The binder covers a mostly helical patch near the N-terminus of an HTH cro/C1-type domain-containing protein, where charged and hydrophobic side chains lead into a short loop. It is an antibody Fv with heavy (HC) and light (LC) chains, each numbered sequentially. All structures and binding outcomes here come from computation, not measurement.

Target sequence: MKNRVKEFRIEYGITQQELADKVSVSSRTIISLEKQKYNPSVLLAYKIASVFNLSIEETFIFDEDDK

Starting binder: VH: QVQLVQSGAEVKKPGSSVKVSCKASGGSADVNNIGWVRQAPGQGLEWVGSVGGPYGFANYARKFQGRVTITADKSSNIAYMELTSLRFEDTAVYYCARLSSLGPRQRGRYGYQWMDVWGQGTTVTVSS VL: QSALTQPPSASGSPGQSVTISCTGTYNDDDDDIIFSWYQQHAGKVPKLMIFEDNKRASGVPDRFSGSKSGNTASLTVSGLQAEDEADYYCSSFDDSTLHYVFGGGTKLTVL

Modelled complex:
Amino acid sequence: MKNRVKEFRIEYGITQQELADKVSVSSRTIISLEKQKYNPSVLLAYKIASVFNLSIEETFIFDEDDK
Amino acid sequence: QVQLVQSGAEVKKPGSSVKVSCKASGGSADVNNIGWVRQAPGQGLEWVGSVGGPYGFANYARKFQGRVTITADKSSNIAYMELTSLRFEDTAVYYCARLSSLGPRQRGRYGYQWMDVWGQGTTVTVSS
Amino acid sequence: QSALTQPPSASGSPGQSVTISCTGTYNDDDDDIIFSWYQQHAGKVPKLMIFEDNKRASGVPDRFSGSKSGNTASLTVSGLQAEDEADYYCSSFDDSTLHYVFGGGTKLTVL
């Protein structure tokens, strides 16, 4: 599962640490997620998308390999 | 056609504060993304901090953390930089600059920003 | 983050080419450093010359070119003219912290 978290975080204007704080995870979790090396739980994905006022599907990209 | 016009020169005493304004005008100018850069006499360029994004969040160089506040007033289209507890070493020309960014890139790279429009500079002199 | 290292000076004769280097460090997140270059004549405001490593800003002559190899950016000024005498600064943006950094600057002298 790929994601657009880095894009939206930068457009929103916050650091990786600030996003991590907002969704109650470590900054290393955000770093790994932005490197496409971490699949978040549904709850974490929802929390992150909610920071940007976006849906999960706007923030996280699903393809045939994820089905 | 975007222009950044800064407030005039200031002479300040040590321990006081200065607030420099930067007005954006022309075309589609706005203050959503403004960086502040200073240059001490005979020295190079030094990033002080920036305001960015639709909510006006600011980021500061570690050296200035706790002494600088950068804000943007979208209704007047003016950005501000306030530096407190002034020291002699704060004597410099202070520039505002518009931060330009790419939108989403085809290569998956985002949000790289550079300073494409510069204000004329505001000289701040800290002396007794 | 890390500093950007530039030579303090460079020089060339009219018509020659000069290359100014800028070397940064990066963290282990595999992201490339993206460089920009600024020109500043004595007593003047800085002017953006190169962005996104190798793209010229509007109005910049094509004798100014940028390139990058690894963490080292290069600004090449070909066909040197007297008006090219200025200070040149590289800069980068850290997208993790949203911080900017400038190199120490290079004074280009046209002999």

Initially, HC Pro54, Tyr55 and Phe57 gather around target Tyr12, and HC Tyr110 rests on Glu7. LC Asp95 forms a salt bridge with Lys6, LC Ser96 hydrogen-bonds to Gln16, and LC Leu98 lies against Gly13 and Ile14. Binder residues carry HC or LC, and unlabelled residues are the target's. Each mutant is made from, and compared with, the best design so far.

What happens with HC Ser101Leu and HC Tyr112Arg, both in CDR-H3?

Result: The modelled interface improves, and both mutations are kept. HC Tyr112 had no stable contact, whereas the arginine packs against Ile10 and Glu11 and hydrogen-bonds to their backbone. HC Tyr110 also gains Lys6 and Ile10. HC 101 stays out of contact, so the arginine is the likelier contributor, though it is not tested alone.

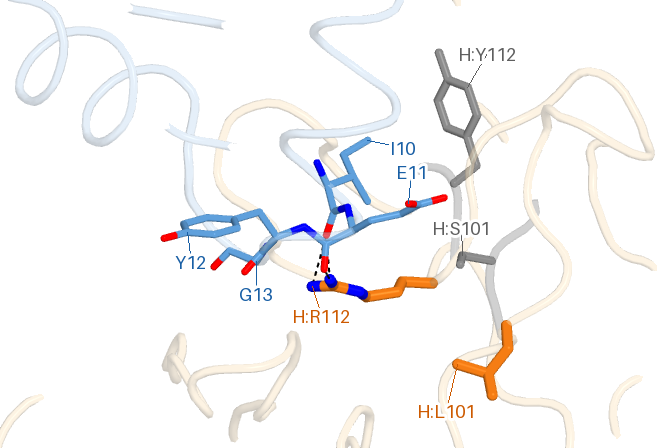
HC Tyr112Arg and HC Ser101Leu by target residues Ile10 to Gly13, with old side chains gray, new ones orange and the target blue. The close-ups each come from a single predicted structure, whose polar contacts are dashed; a bond that most other predictions lack is treated as absent in the text.

How do HC Gly52His, HC Arg109Gly and LC Ser96Ala fare?

Result: They are predicted to improve binding and are carried forward. In CDR-L3, alanine keeps the serine's backbone hydrogen bond and packing with Gln16, so the hydroxyl appears dispensable. The new HC residues only graze the target. LC Leu98 gains Ile10 while HC Tyr110 and Arg112 lose it, leaving no clear explanation for the gain.

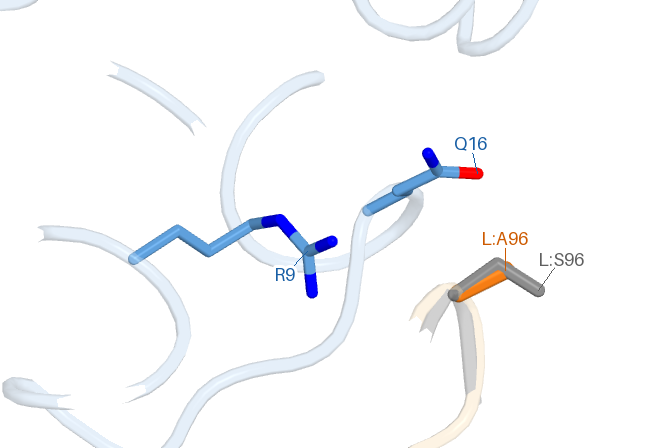
LC Ser96Ala with target Arg9 and Gln16.

What follows from HC Arg105Phe with LC Thr97Gly?

Result: The pair is predicted to be very harmful. HC Arg105, although near the positive Arg4, formed a salt bridge with Glu7 that phenylalanine cannot make. LC Thr97 only brushed Thr15, but glycine may loosen its loop. The mutant has no reliable pose, so both explanations are inferences.

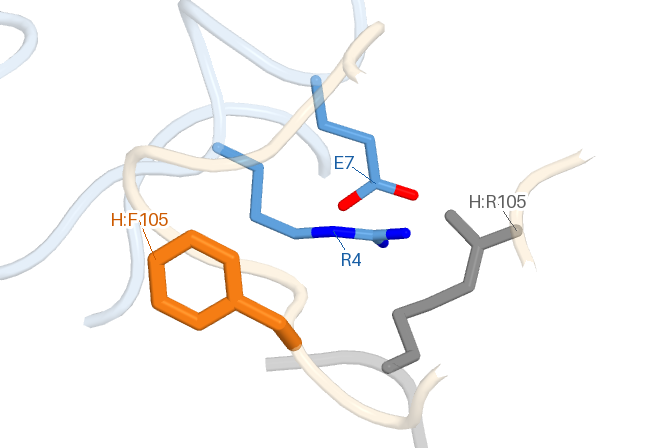
HC Arg105Phe, laid onto the earlier pose, with target Arg4 and Glu7.

What is the effect of HC Gly53Val and LC Thr97Ile?

Result: The modelled interface deteriorates sharply. Valine loses the glycine's faint contact with Glu11, and isoleucine skims Thr15 as threonine did. HC His52 even gains contacts with Glu11 and Tyr12. The contacts do not explain the drop, though a branched side chain may strain CDR-H2.

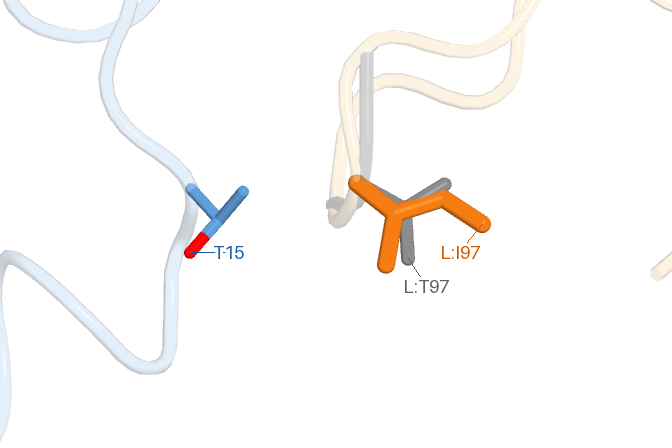
LC Thr97Ile beside target Thr15.

How does the design respond to HC Tyr55Phe and HC Asn59Gly in CDR-H2?

Result: These mutations are predicted to impair binding severely, and no dependable pose emerges. HC Tyr55 lay against Tyr12, while HC Asn59 lightly touched Gly13 and Thr15. Phenylalanine keeps the ring, so the missing hydroxyl or a more flexible loop could be responsible.

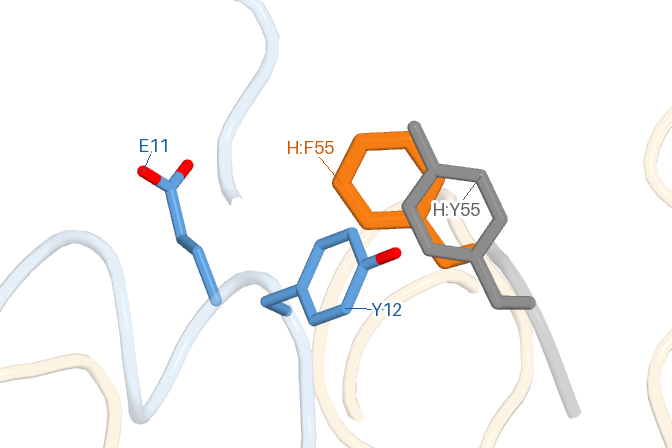
HC Tyr55Phe with target Glu11 and Tyr12.

What about HC Gly53Glu, HC Gly111Tyr and LC Ala96Gln?

Result: The predicted harm is large, and the binder cannot be placed with confidence. The HC glycines sat at the edges of Glu11 and Ile10, respectively, and LC Ala96 was bonded to the Gln16 backbone. All three replacements add bulk near the target, and the glutamate may also repel Glu11.

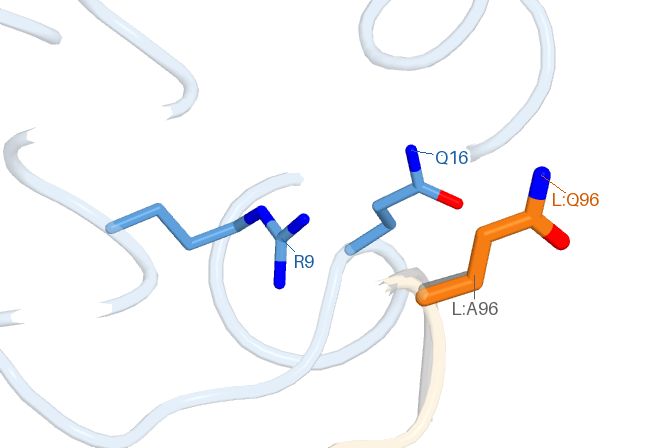
LC Ala96Gln with target Arg9 and Gln16.

What do LC Asp30His, LC Phe93Glu and LC Thr97Ala do together?

Result: They are predicted to be strongly harmful, leaving the pose uncertain. The original residues made only glancing contacts, with Lys35, Ile10 and Thr15 respectively. Removing an acid near a lysine could be costly, as could placing a charge beside the hydrophobic Ile10.

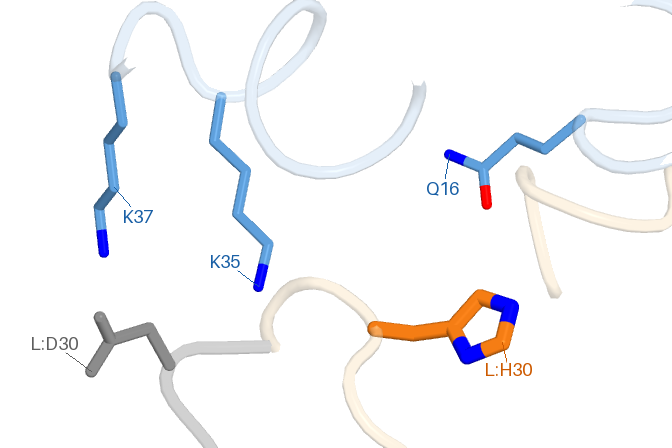
LC Asp30His, laid onto the earlier pose, with target Gln16, Lys35 and Lys37.

How do HC Arg105Lys and HC Gly111Asp affect the design?

Result: The modelled interface deteriorates greatly. Lysine keeps the charge but loses the arginine's salt bridge and packing with Glu7, and aspartate makes no lasting contact. HC Phe57 leaves Ile14, although HC Tyr55 gains Glu11 and HC Tyr110 regains Ile10. Arginine's reach may matter, or the new acid may sit poorly near the target's glutamates.

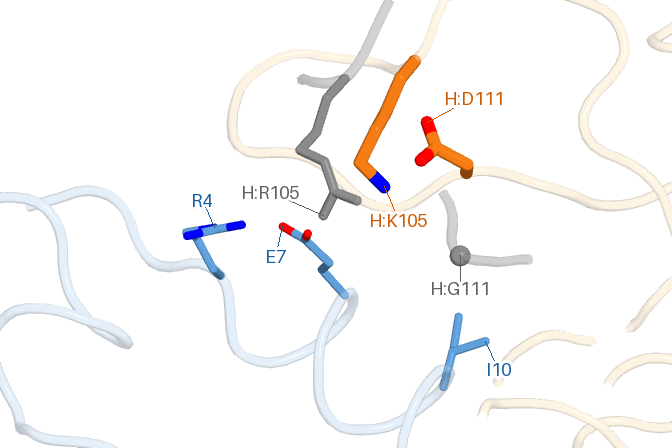
HC Arg105Lys and HC Gly111Asp with target Arg4, Glu7 and Ile10.

What comes of LC Asp30Tyr and LC Thr97Tyr?

Result: Predicted binding is badly impaired. In CDR-L1, the tyrosine loses the aspartate's slight contact with Lys35, while LC Tyr97 still only brushes Thr15. Neither ring finds a surface to pack on, but such small contact changes leave the size of the drop unexplained.

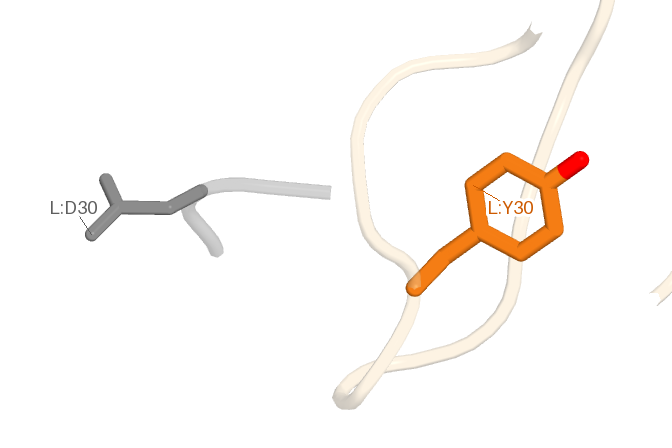
LC Asp30Tyr, with no target residue near enough to be drawn.

Where do HC Gly53Ile, HC Tyr55Arg and LC Asp30Gly lead?

Result: The combination is predicted to be highly harmful. HC Arg55 packs on Tyr12 as the tyrosine did, while the other two positions lose their light contacts with Glu11 and Lys35. Suspicion falls on HC Gly53 and LC Asp30 as residues worth keeping, although neither is changed alone.

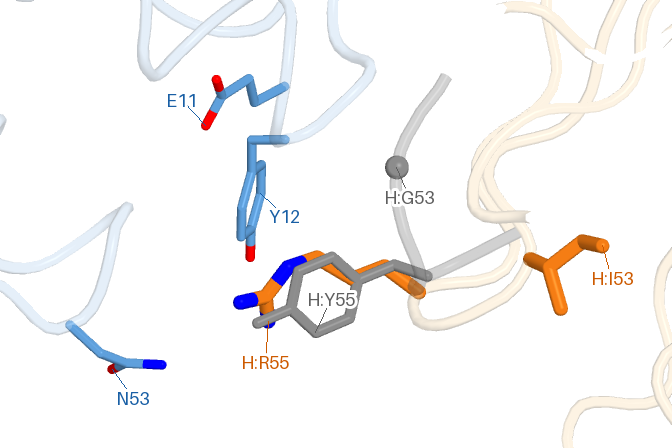
HC Tyr55Arg and HC Gly53Ile with target Glu11, Tyr12 and Asn53.

What is the outcome of HC His52Ile with HC Gln113Arg?

Result: The pair is predicted to be helpful and joins the best design so far. Isoleucine packs on Gly13, which histidine only grazed, plausibly because glycine leaves its backbone open to a neighbour. HC Gln113 hardly reached Ile10, but arginine hydrogen-bonds to the Glu11 backbone. HC Tyr55 also gains Ile14 and a hydrogen bond to the Val51 backbone, and HC Phe57 gains Glu18. Either mutation could drive the improvement.

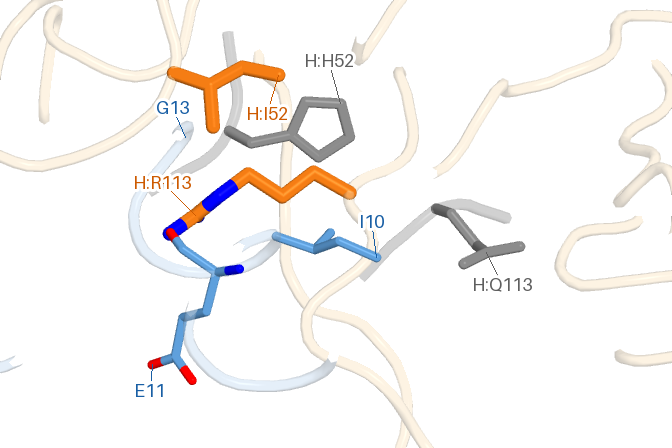
HC His52Ile and HC Gln113Arg with target Ile10, Glu11 and Gly13.

How do HC Leu101Tyr and HC Gly111Lys perform?

Result: The modelled interface deteriorates. HC Leu101 by now packs on Glu11, and HC Gly111 lies close to Glu7, Ile10 and Glu11, yet neither replacement holds a contact. HC Phe57 gains Tyr12 and Gly13, but HC Pro54 loses Tyr12 and HC Tyr55 loses Ile14 and Val51. The added bulk may shift the binder.

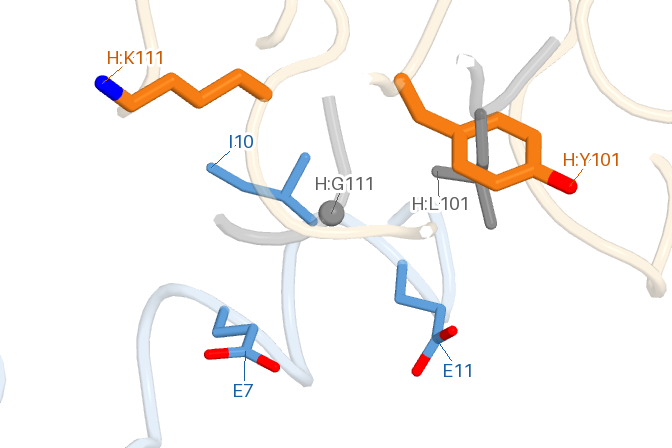
HC Leu101Tyr and HC Gly111Lys with target Glu7, Ile10 and Glu11.

What happens with HC Gly53Ala and LC Leu98Val?

Result: They are predicted to impair binding greatly. LC Leu98 spanned Ile10, Gly13, Ile14 and Thr15, whereas the shorter valine misses both isoleucines, a likely loss of hydrophobic packing. HC Ala53 remains marginally in contact, but may share the blame, since every mutant replacing this glycine fares much worse.

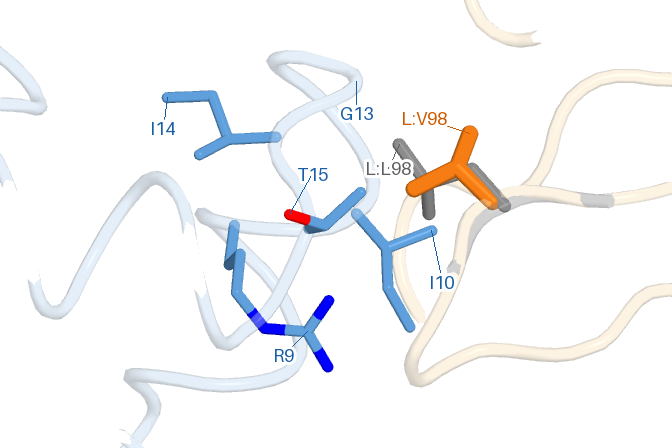
LC Leu98Val with target Arg9, Ile10, Gly13, Ile14 and Thr15.

What is the effect of HC Ile52His, HC Tyr55Glu and HC Phe57Tyr?

Result: The set is predicted to be harmless but brings no clear gain, so it is not kept. Histidine still packs on Gly13. Glutamate trades the tyrosine's packing and Val51 bond for a hydrogen bond to Tyr12 and a salt bridge with Lys22. HC Tyr57 keeps Ile14, Glu18 and Lys22, adding a hydrogen bond to the lysine. LC Asp30 pairs with Lys37, while LC Leu98 loses Ile10. The polar gains may offset the lost packing.

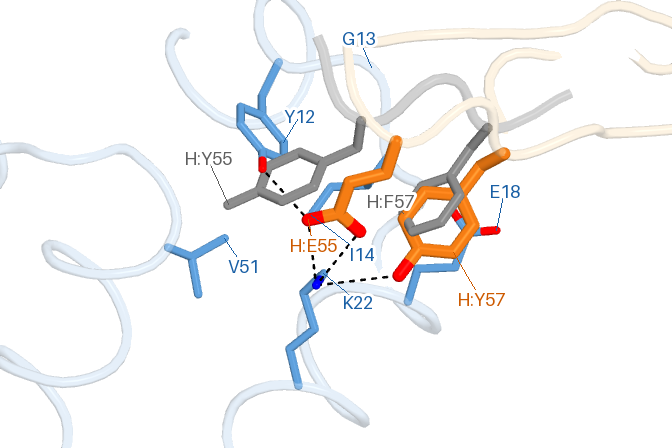
HC Phe57Tyr and HC Tyr55Glu with target Tyr12, Gly13, Ile14, Glu18, Lys22 and Val51.

How do HC Ile52His and HC Phe57Tyr fare alongside HC Gly108Ile?

Result: This mutant is predicted to be harmful. Histidine again holds Gly13, but HC Tyr57 now lies on Gly13 and Ile14, away from Glu18 and Lys22. HC Ile108 reaches Gln36 where glycine had no stable contact, yet HC Arg113 loses its bond to Glu11. The isoleucine may disturb CDR-H3, or the shared mutations may need HC Glu55 to compensate.

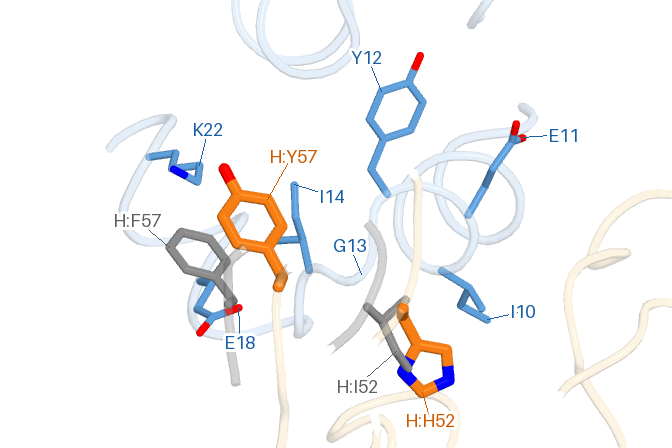
HC Phe57Tyr and HC Ile52His with target Ile10 to Ile14, Glu18 and Lys22.

The best design overall carries HC Gly52Ile, Ser101Leu, Arg109Gly, Tyr112Arg and Gln113Arg, plus LC Ser96Ala. Its predicted binding is far better than the start's, and its interface is modelled with confidence.

Final binder: VH: QVQLVQSGAEVKKPGSSVKVSCKASGGSADVNNIGWVRQAPGQGLEWVGSVIGPYGFANYARKFQGRVTITADKSSNIAYMELTSLRFEDTAVYYCARLSLLGPRQRGGYGRRWMDVWGQGTTVTVSS VL: QSALTQPPSASGSPGQSVTISCTGTYNDDDDDIIFSWYQQHAGKVPKLMIFEDNKRASGVPDRFSGSKSGNTASLTVSGLQAEDEADYYCSSFDDATLHYVFGGGTKLTVL

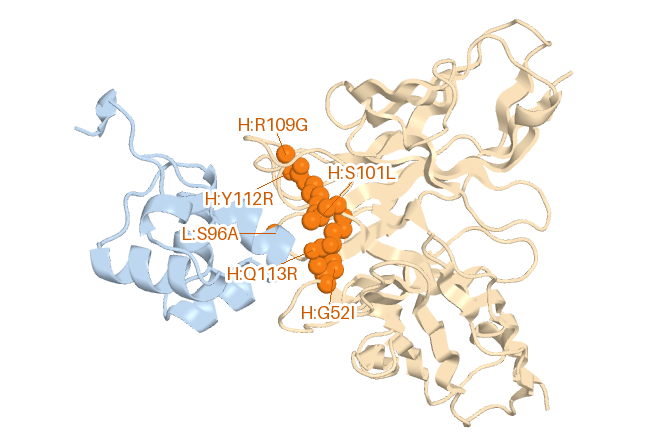
The whole final complex, with the target pale blue, the binder pale orange and side chains that differ from the start as orange spheres.

Against this target, the predictions favor hydrophobic cover from Ile10 to Ile14: leucine at LC 98, phenylalanine at LC 93, isoleucine at HC 52, and HC Pro54, Tyr55 and Phe57 over Tyr12 and Ile14. HC 55 can also be glutamate in a suitable context. Around the acidic Glu7 and Glu11, they favor arginine at HC 105 for salt bridges and at HC 113 for a backbone hydrogen bond, with HC Leu101 and Tyr110 supplying packing. HC Arg112 is retained, though it ends up merely near the like-charged Lys6. LC Asp95 and Asp30 pair with Lys6 and Lys35, and a small residue at LC 96 holds the Gln16 backbone.

The predictions disfavor adding side chains at HC Gly53 or Gly111, shortening LC Leu98, and replacing HC Arg105, LC Asp30 or LC Thr97. These changes were all made in combination, so each warning remains an inference.